# Nanobody design against phosphoglycerate kinase

The target was phosphoglycerate kinase from Xanthomonadaceae, possibly a single domain of it.

Target sequence: MGLDMYAGKTRKSTVDETAVPIFYWRKHPDLHGWMFDLAKSRLGINEMRCFNKRPVFLTGGDLDRLEEAVRNGRLPKTEGYFFGESRLEEIDHDLAFIAGARHLMRDGWNVFYDSWF

Starting nanobody, numbered sequentially rather than by an antibody scheme: EVQLVESGGRLVRTGGSLRLSCAASGYTSSDNVFGWFRQAPGKEREVVAAIHWSLPVTWYADSVKGRFTISRDNAKNTVYLQMNSLKPEDTAVYYCARGGLFPSSSKLGEFMDYWGQGTQVTVSS

In silico complex, binder last:
């Protein structure tokens, strides 16, 4: 029970059974909040509960902004029932995701974030 | 059937170096993740380093950063751990493991599907 977070890859513009999960976080709410802010602006999802199991695709520009936020401690402080707390040791994992995602995009993959809570 | 076989563990002196190998048999997916773990007597097993099989992605525990390097040779289906500047605290059985996702470090062991039998590293004063 709680916040499960995934990043995945697909060749398609939507997420279906061919999508492949590649990264996982558990209870990293500040990253989740950053992704929620992206989903608000890109998908019009305005309530956190509506973001559950709703994938959002990232662009190279999104990764640039995410990296800047992670490196400078600017992920939005985010709370939710059973979301836990983001920890400083997640920074290296977040940066690993960003590097992996850029590599995938150069190879023609689309990268998305999804969650279960 | 996937099997992981570690080798290279031995007795070395403080400050010495050692390279561990993990040979995987069977098919390795480009999406797989390998990890090195260690367990010292009386302690819980802990993650040391991880590497993605195809992506330029690695991770290291703080206790080994700058001293240990994880690497891979895809053609040989093998993962390595180069250990430099060894300390008595590095004494442990070292395990190779493989999984399908790159989780945050606290969950890395939970996402490993296959484990080697381990190789003993002993660092003497």
């Amino acid at each position: 029970m709680g916040l499960d977070m995934y990043a995945g890859k697909t060749r398609k513009s939507t997420v279906d059974e061919t999508a492949v999960p590649i990264f996982y976080w558990r209870k990293h709410p500040d990253l989740h909040g950053w992704m929620f802010d992206l989903a608000k602006s890109r998908l019009g999802i305005n309530e956190m509960r509506c973001f559950n199991k709703r994938p959002v695709f990232l662009t190279g520009g999104d990764l640039d902004r995410l990296e800047e936020a992670v490196r400078n401690g600017r992920l939005p402080k985010t709370e939710g029932y059973f979301f836990g707390e983001s920890r400083l040791e997640e920074i290296d994992h977040d940066l690993a995701f960003i590097a992996g995602a850029r590599h995938l995009m150069r190879d023609g993959w689309n990268v998305f974030y999804d969650s279960w809570f | 059937e996937v099997q992981l076989v570690e080798s290279g563990g031995r007795l070395v002196r403080t400050g010495g170096s050692l390279r561990l190998s993990c040979a995987a048999s069977g098919y390795t997916s480009s999406d797989n993740v390998f990890g090195w773990f260690r367990q010292a007597p009386g302690k819980e097993r802990e993650v040391v380093a991880a590497i993605h099989w195809s992506l330029p992605v690695t991770w290291y525990a703080d206790s080994v950063k700058g001293r240990f390097t994880i690497s891979r040779d895809n053609a040989k289906n093998t993962v390595y751990l180069q250990m430099n500047s060894l300390k008595p605290e590095d004494t442990a059985v070292y395990y190779c493991a493989r999984g399908g996702l790159f989780p945050s470090s606290s969950k890395l062991g939970e996402f490993m599907d296959y484990w080697g039998q381990g190789t003993q590293v002993t660092v003497s004063s």

All structures and effects on binding described here were computational predictions, not measurements.

## 1. T28I

Predicted binding after T28I remained comparable to that of the starting design. Binder position 28 lay in CDR1, and neither threonine nor isoleucine made a lasting contact with the target there. The more hydrophobic side chain presumably had nothing to bury itself against. The starting design remained the current lead.

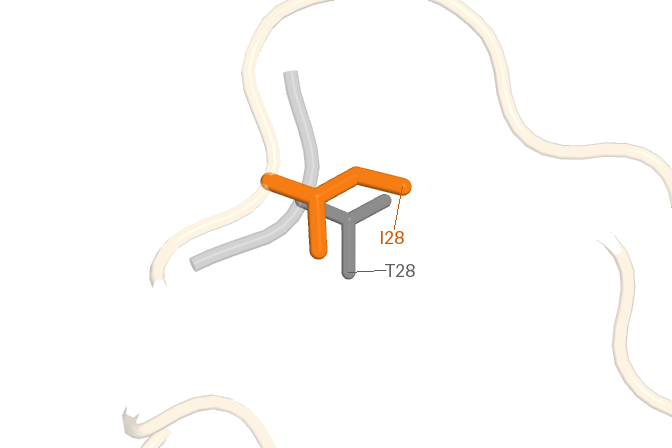
T28I, with the old side chain gray and the new one orange; target residues, blue in close-ups, are too distant to appear here. In every panel, a dashed line is a polar contact in that particular model; the text follows the consensus of the predictions, so the two can differ.

## 2. F102Y+S104H

Predicted affinity for the F102Y+S104H mutant went down sharply. In the current lead, CDR3 residue F102 formed main-chain hydrogen bonds with the backbone of target I22 and Y24, and rested against target F23 and H93. Binder S104 also paired with the backbone of target Y24, and both binder residues hydrogen-bonded to target H93.

The mutant could not be placed reliably on the target. Extra bulk may have disturbed this close pairing with a target strand, although neither swap could be blamed individually.

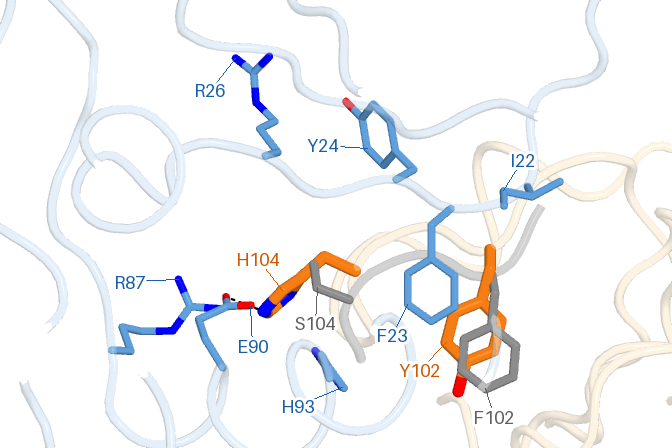
F102Y+S104H, with target I22, F23, Y24 and H93 among the residues drawn.

## 3. L55V

Compared with the current lead, the binder carrying L55V showed a large loss of predicted affinity. L55, in CDR2, had nestled against G100, H103 and L104 on a target helix, whereas the valine mutant had no dependable binding mode. A helical glycine leaves a hollow that a partner's side chain can fill. Valine is hydrophobic but shorter than leucine and branched nearer the backbone, so it probably fitted that space poorly.

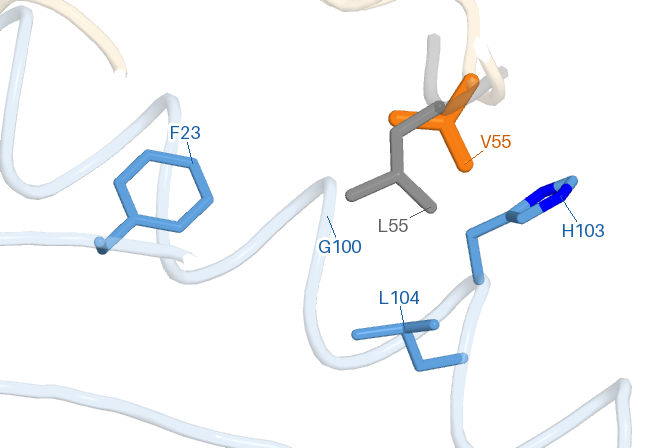
L55V laid onto the earlier design's pose, beside target F23, G100, H103 and L104.

## 4. L55T

The short version for L55T: binding was predicted to be much worse. Leucine's contacts with target G100, H103 and L104 again gave way to an uncertain placement. Threonine has roughly valine's shape and adds a hydroxyl that is costly to bury, so the two mutants together suggested a need for leucine's reach and shape.

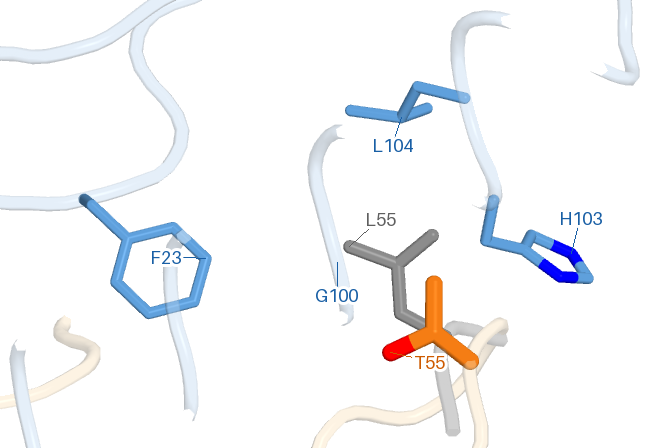
L55T superimposed on the earlier design's pose, with target F23, G100, H103 and L104.

## 5. P56T+F102Q

Following P56T+F102Q, the target was expected to be bound far more weakly than by the current lead. P56 in CDR2 had leaned on target H103, while F102 in CDR3 had lain against target F23 and H93. No trustworthy arrangement emerged for the mutant. Losing proline's rigidity, losing the aromatic ring, or both could have been responsible.

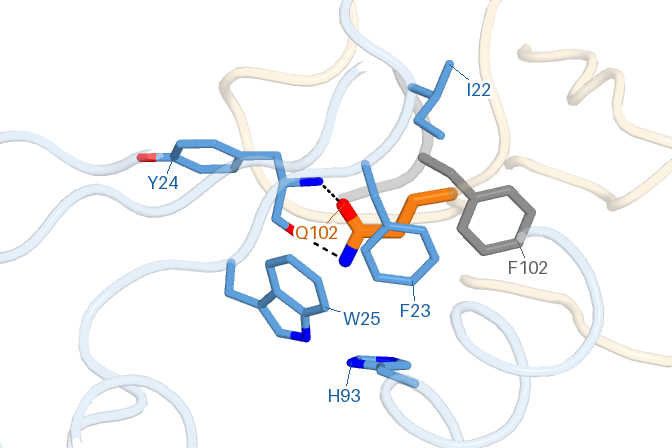
The F102Q swap, with target I22, F23, Y24, W25 and H93.

## 6. S54D+S104P

Modelled binding of the target improved after S54D+S104P. In CDR2, position 54 only grazed target H103, whether as serine or as aspartate. In CDR3, P104 gave up serine's hydrogen bonds to target Y24 and H93 but sat against the rings of target Y24, W25 and H93.

Proline suits aromatic surfaces and stiffens a loop, which may have outweighed the lost bonds, though neither swap was tested alone. Both were carried forward in the current lead.

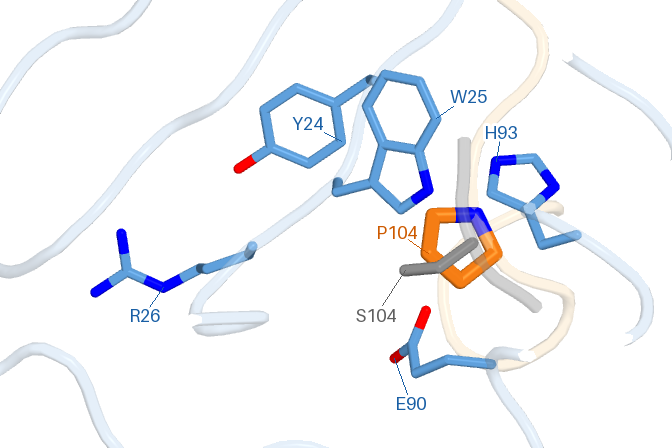
The S104P swap, with target Y24, W25, R26, E90 and H93.

## 7. L101V+K107Q

Predicted affinity for the L101V+K107Q mutant went down. Both swaps lay in CDR3. V101 kept leucine's contacts with target P21 and I22. Binder K107 had rested against target R26 despite their shared positive charge, whereas Q107 merely brushed target Y24 and R26. Any relief from repulsion was apparently outweighed by looser packing at one or both positions.

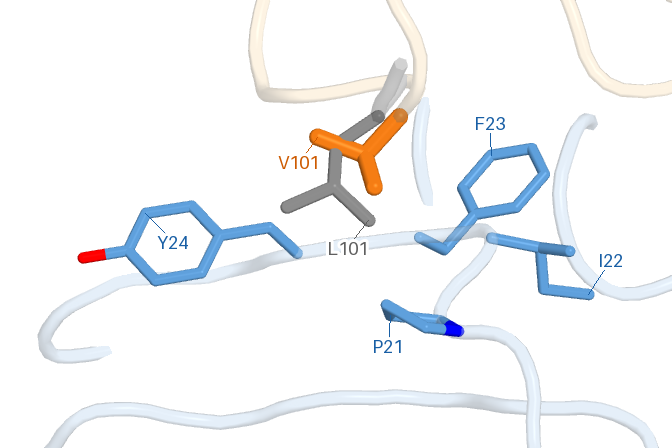
The L101V swap, with target P21, I22, F23 and Y24.

## 8. L55W+P56Q

Relative to the current lead, the binder carrying L55W+P56Q showed a steep loss of computed affinity. In CDR2, W55 retained leucine's contacts with target G100, H103 and L104 and also reached target I22 and F23. Q56 lost proline's hold on target H103. Touching more residues did not guarantee a better fit: tryptophan may have been too bulky, or the loop may have needed its proline.

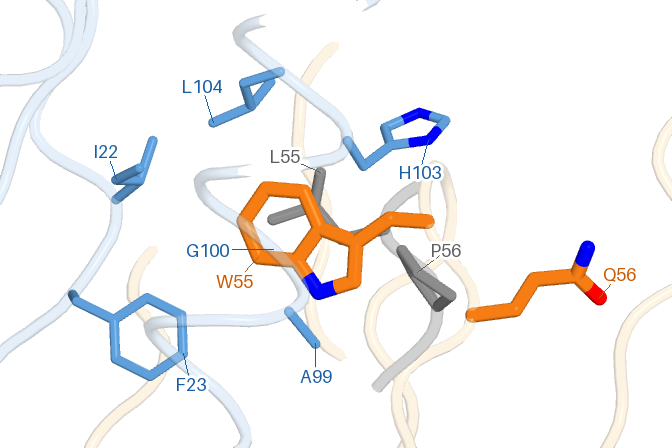
L55W+P56Q, with target I22, F23, A99, G100, H103 and L104.

## 9. L55N+K107Y

For L55N+K107Y, the prediction in brief was much worse binding. N55 kept contact with target H103 but lost target G100 and L104, while the neighbouring binder D54 gained a backbone hydrogen bond to target H103. In CDR3, Y107 lay against target R26 without lysine's repelling charge. Lost hydrophobic packing at binder position 55 was a plausible cause, although the paired swaps left that unproven.

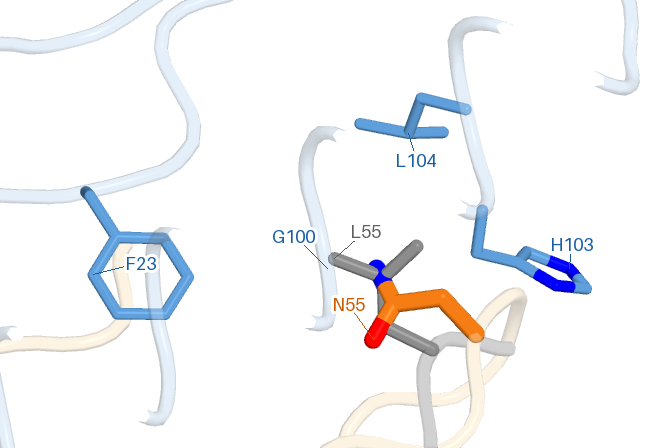
The L55N swap, with target F23, G100, H103 and L104.

## 10. P103A

Following P103A, the target was predicted to be bound better than by the current lead. This CDR3 position touched target Y24 both before and after, and the differences appeared elsewhere. Binder L55 gained contact with target F23 and binder L101 with target Y24, while the salt bridge from binder D31 to target K9 disappeared.

Removing one of two consecutive prolines perhaps let the loop settle more comfortably along the target strand. P103A joined the current lead.

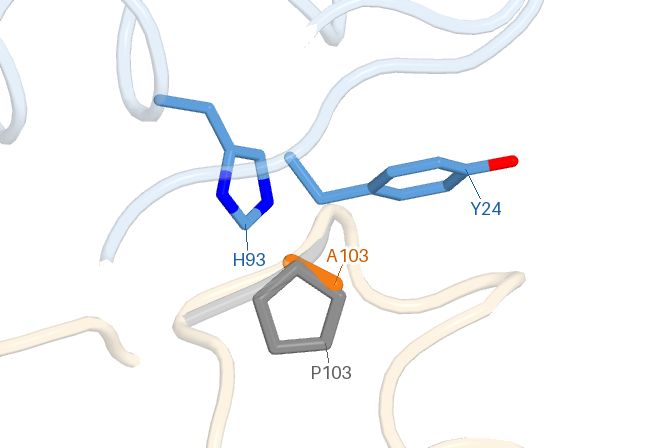
P103A, with target Y24 and H93.

## 11. L55S+A103M

Computed binding deteriorated greatly after L55S+A103M. In the current lead, L55 touched target I22, F23, H103 and L104, but S55 met only target A96. In CDR3, M103 stayed on target Y24.

The whole binder shifted, gaining contacts such as binder H52 with target A96, but losing that of binder P56 with target H103 and the salt bridge from framework K65 to target D92. A small polar serine may have failed to hold CDR2 in place, though the larger methionine could also have contributed.

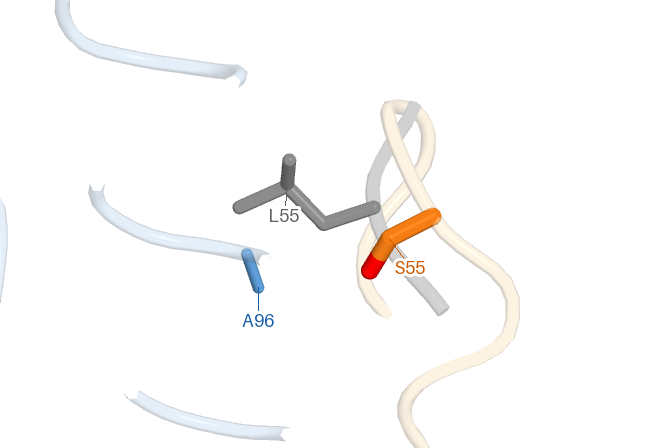
The L55S swap beside target A96, with the old binder laid onto the new pose.

## 12. L101A

Predicted affinity for the L101A mutant fell steeply. L101 in CDR3 had covered target P21, I22 and Y24, and with alanine the binder's position became uncertain. A methyl group offers little surface to bury, so this lone swap suggested that leucine's bulk helped anchor the loop to the target strand.

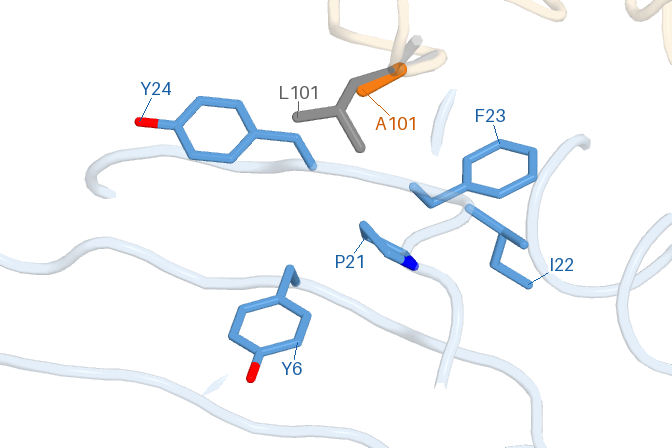
L101A, with target Y6, P21, I22, F23 and Y24.

## 13. V57I+G100D

Compared with the current lead, the binder carrying V57I+G100D showed a gain in predicted affinity. I57 in CDR2 kept valine's contacts with target F23 and A96 and extended to target A99. The binder's own position 100, in CDR3, only skimmed target P21 and I22 as either glycine or aspartate.

Elsewhere, binder D31 regained its salt bridge with target K9, binder L55 regained target G100, and binder D54 came near the similarly charged target D107. Isoleucine's extra carbon plausibly filled space beside the small helix alanines, but the credit could not be divided. Both swaps entered the current lead.

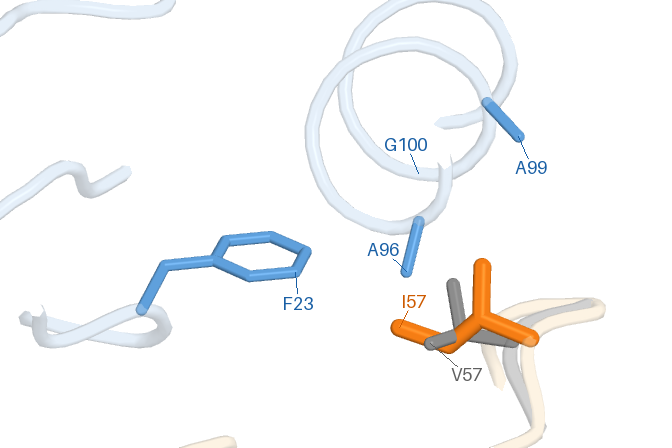
The V57I swap, with target F23, A96, A99 and G100.

## 14. L55P+S105K

The short version for L55P+S105K: far weaker binding was expected. P55 still touched target G100, H103 and L104 but no longer reached target F23. CDR3 position 105 made no stable contact in either form. Binder I57 lost target A96 and A99, and binder K107 lost target Y24.

New contacts from binder H52 to target I22 and from binder D54 to target H103 did not compensate. Proline's shorter reach and constrained backbone may have distorted CDR2, though an effect of K105 was not excluded.

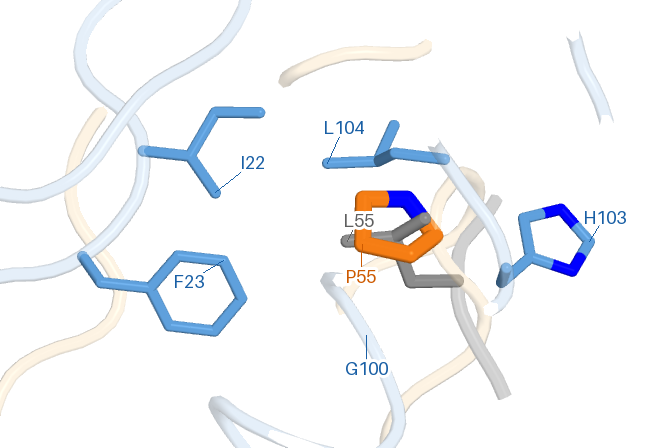
The L55P swap, with target I22, F23, G100, H103 and L104.

## 15. L101V

Following L101V, the target was predicted to be bound less well than by the current lead. Leucine had touched target P21 and I22, whereas valine met target F23 and Y24, and binder L55 lost its contact with target F23. The penalty was milder than alanine's, consistent with a preference for a longer hydrophobic side chain here. It also suggested that L101V had contributed to the decline of mutant 7.

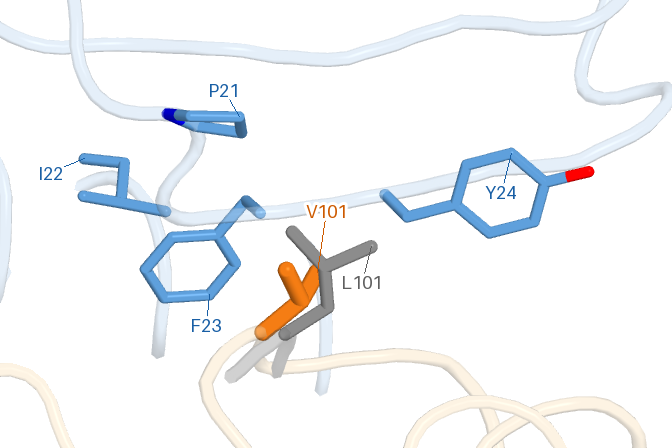
L101V, with target P21, I22, F23 and Y24.

## 16. G109E

Modelled binding after G109E remained comparable. Neither glycine nor glutamate at this CDR3 position engaged the target consistently, so the new charge apparently found nothing to attract or repel. The swap was not kept.

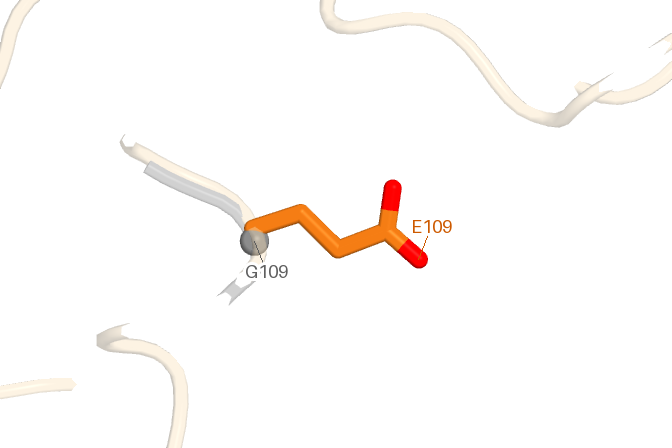
G109E, with no target residue near enough to be drawn.

## 17. L55F+F111R

Predicted affinity for the L55F+F111R mutant dropped sharply. F55 kept target H103 and L104 but exchanged target F23 and G100 for I22. In CDR3, R111 lay against target Y24, as phenylalanine had.

Binder I57 lost target A96, binder P104 lost target Y24 while gaining target E90, and binder L101 reached target Y6. A rigid ring may have suited the helix surface poorly, or arginine may have been an inferior partner for target Y24. The contacts could not distinguish these explanations.

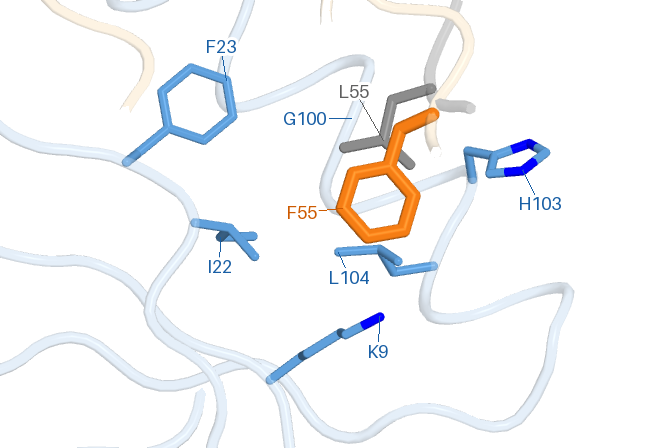
The L55F swap, with target K9, I22, F23, G100, H103 and L104.

## 18. H52W+L55T

Against the current lead, the binder carrying H52W+L55T showed a large loss of computed affinity. In CDR2, H52 had scarcely reached target I22, whereas W52 spread over target I22, F23, F97 and G100. T55 kept target H103 and L104 but lost target F23 and G100. Binder I57 also lost target F23, and the salt bridge from binder D31 to target K9 broke.

L55T had already been damaging alone, and the nearby tryptophan evidently did not rescue it. The current lead was unchanged.

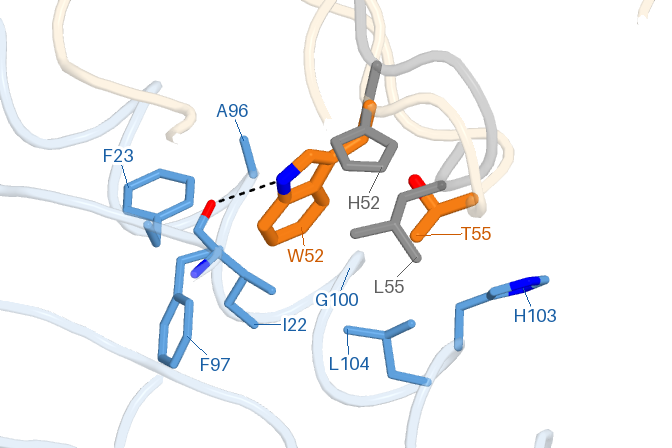
H52W+L55T, with target I22, F23, A96, F97, G100, H103 and L104.

## The final design and what the target wanted

The best design was mutant 13, which carried S54D+V57I+G100D+P103A+S104P and was predicted to bind far better than the starting nanobody.

Final sequence: EVQLVESGGRLVRTGGSLRLSCAASGYTSSDNVFGWFRQAPGKEREVVAAIHWDLPITWYADSVKGRFTISRDNAKNTVYLQMNSLKPEDTAVYYCARGDLFAPSSKLGEFMDYWGQGTQVTVSS

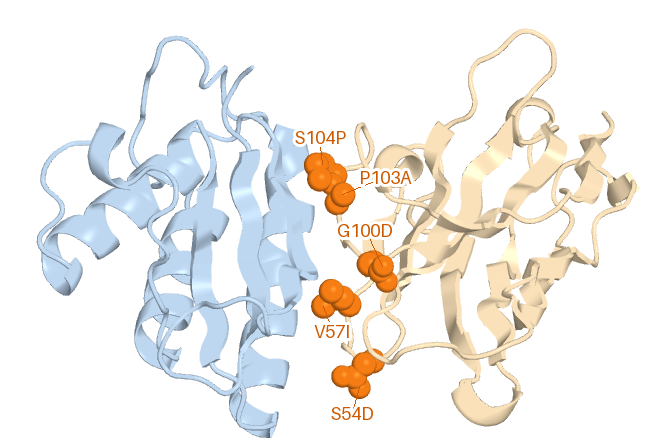
The final complex, with the target pale blue, the binder pale orange and side chains that differ from the start as orange spheres.

Against the target helix, the predictions favored closely fitting aliphatic side chains in CDR2. Leucine at binder position 55 covered target G100, H103 and L104 along with the strand residue F23. Every mutant that replaced it fared far worse, although only valine and threonine were tested alone. Beside it, the favored design had P56 on target H103 and I57 on target F23, A96 and A99.

Along the target strand, the predictions favored a CDR3 with a full-sized leucine at 101, F102 paired with the backbone of target I22 and Y24, and alanine rather than proline at 103. Binder P104 and F111 lay against target aromatic rings, though neither was tested alone, nor was F102. Salt bridges from binder D31 to target K9 and from binder K65 to target D92 accompanied this packing, and some nearby like charges were tolerated.

The predictions argued against replacing binder L55, shortening binder L101 and, less certainly, making binder F102 more polar. Lone swaps at positions out of contact with the target brought no predicted gain.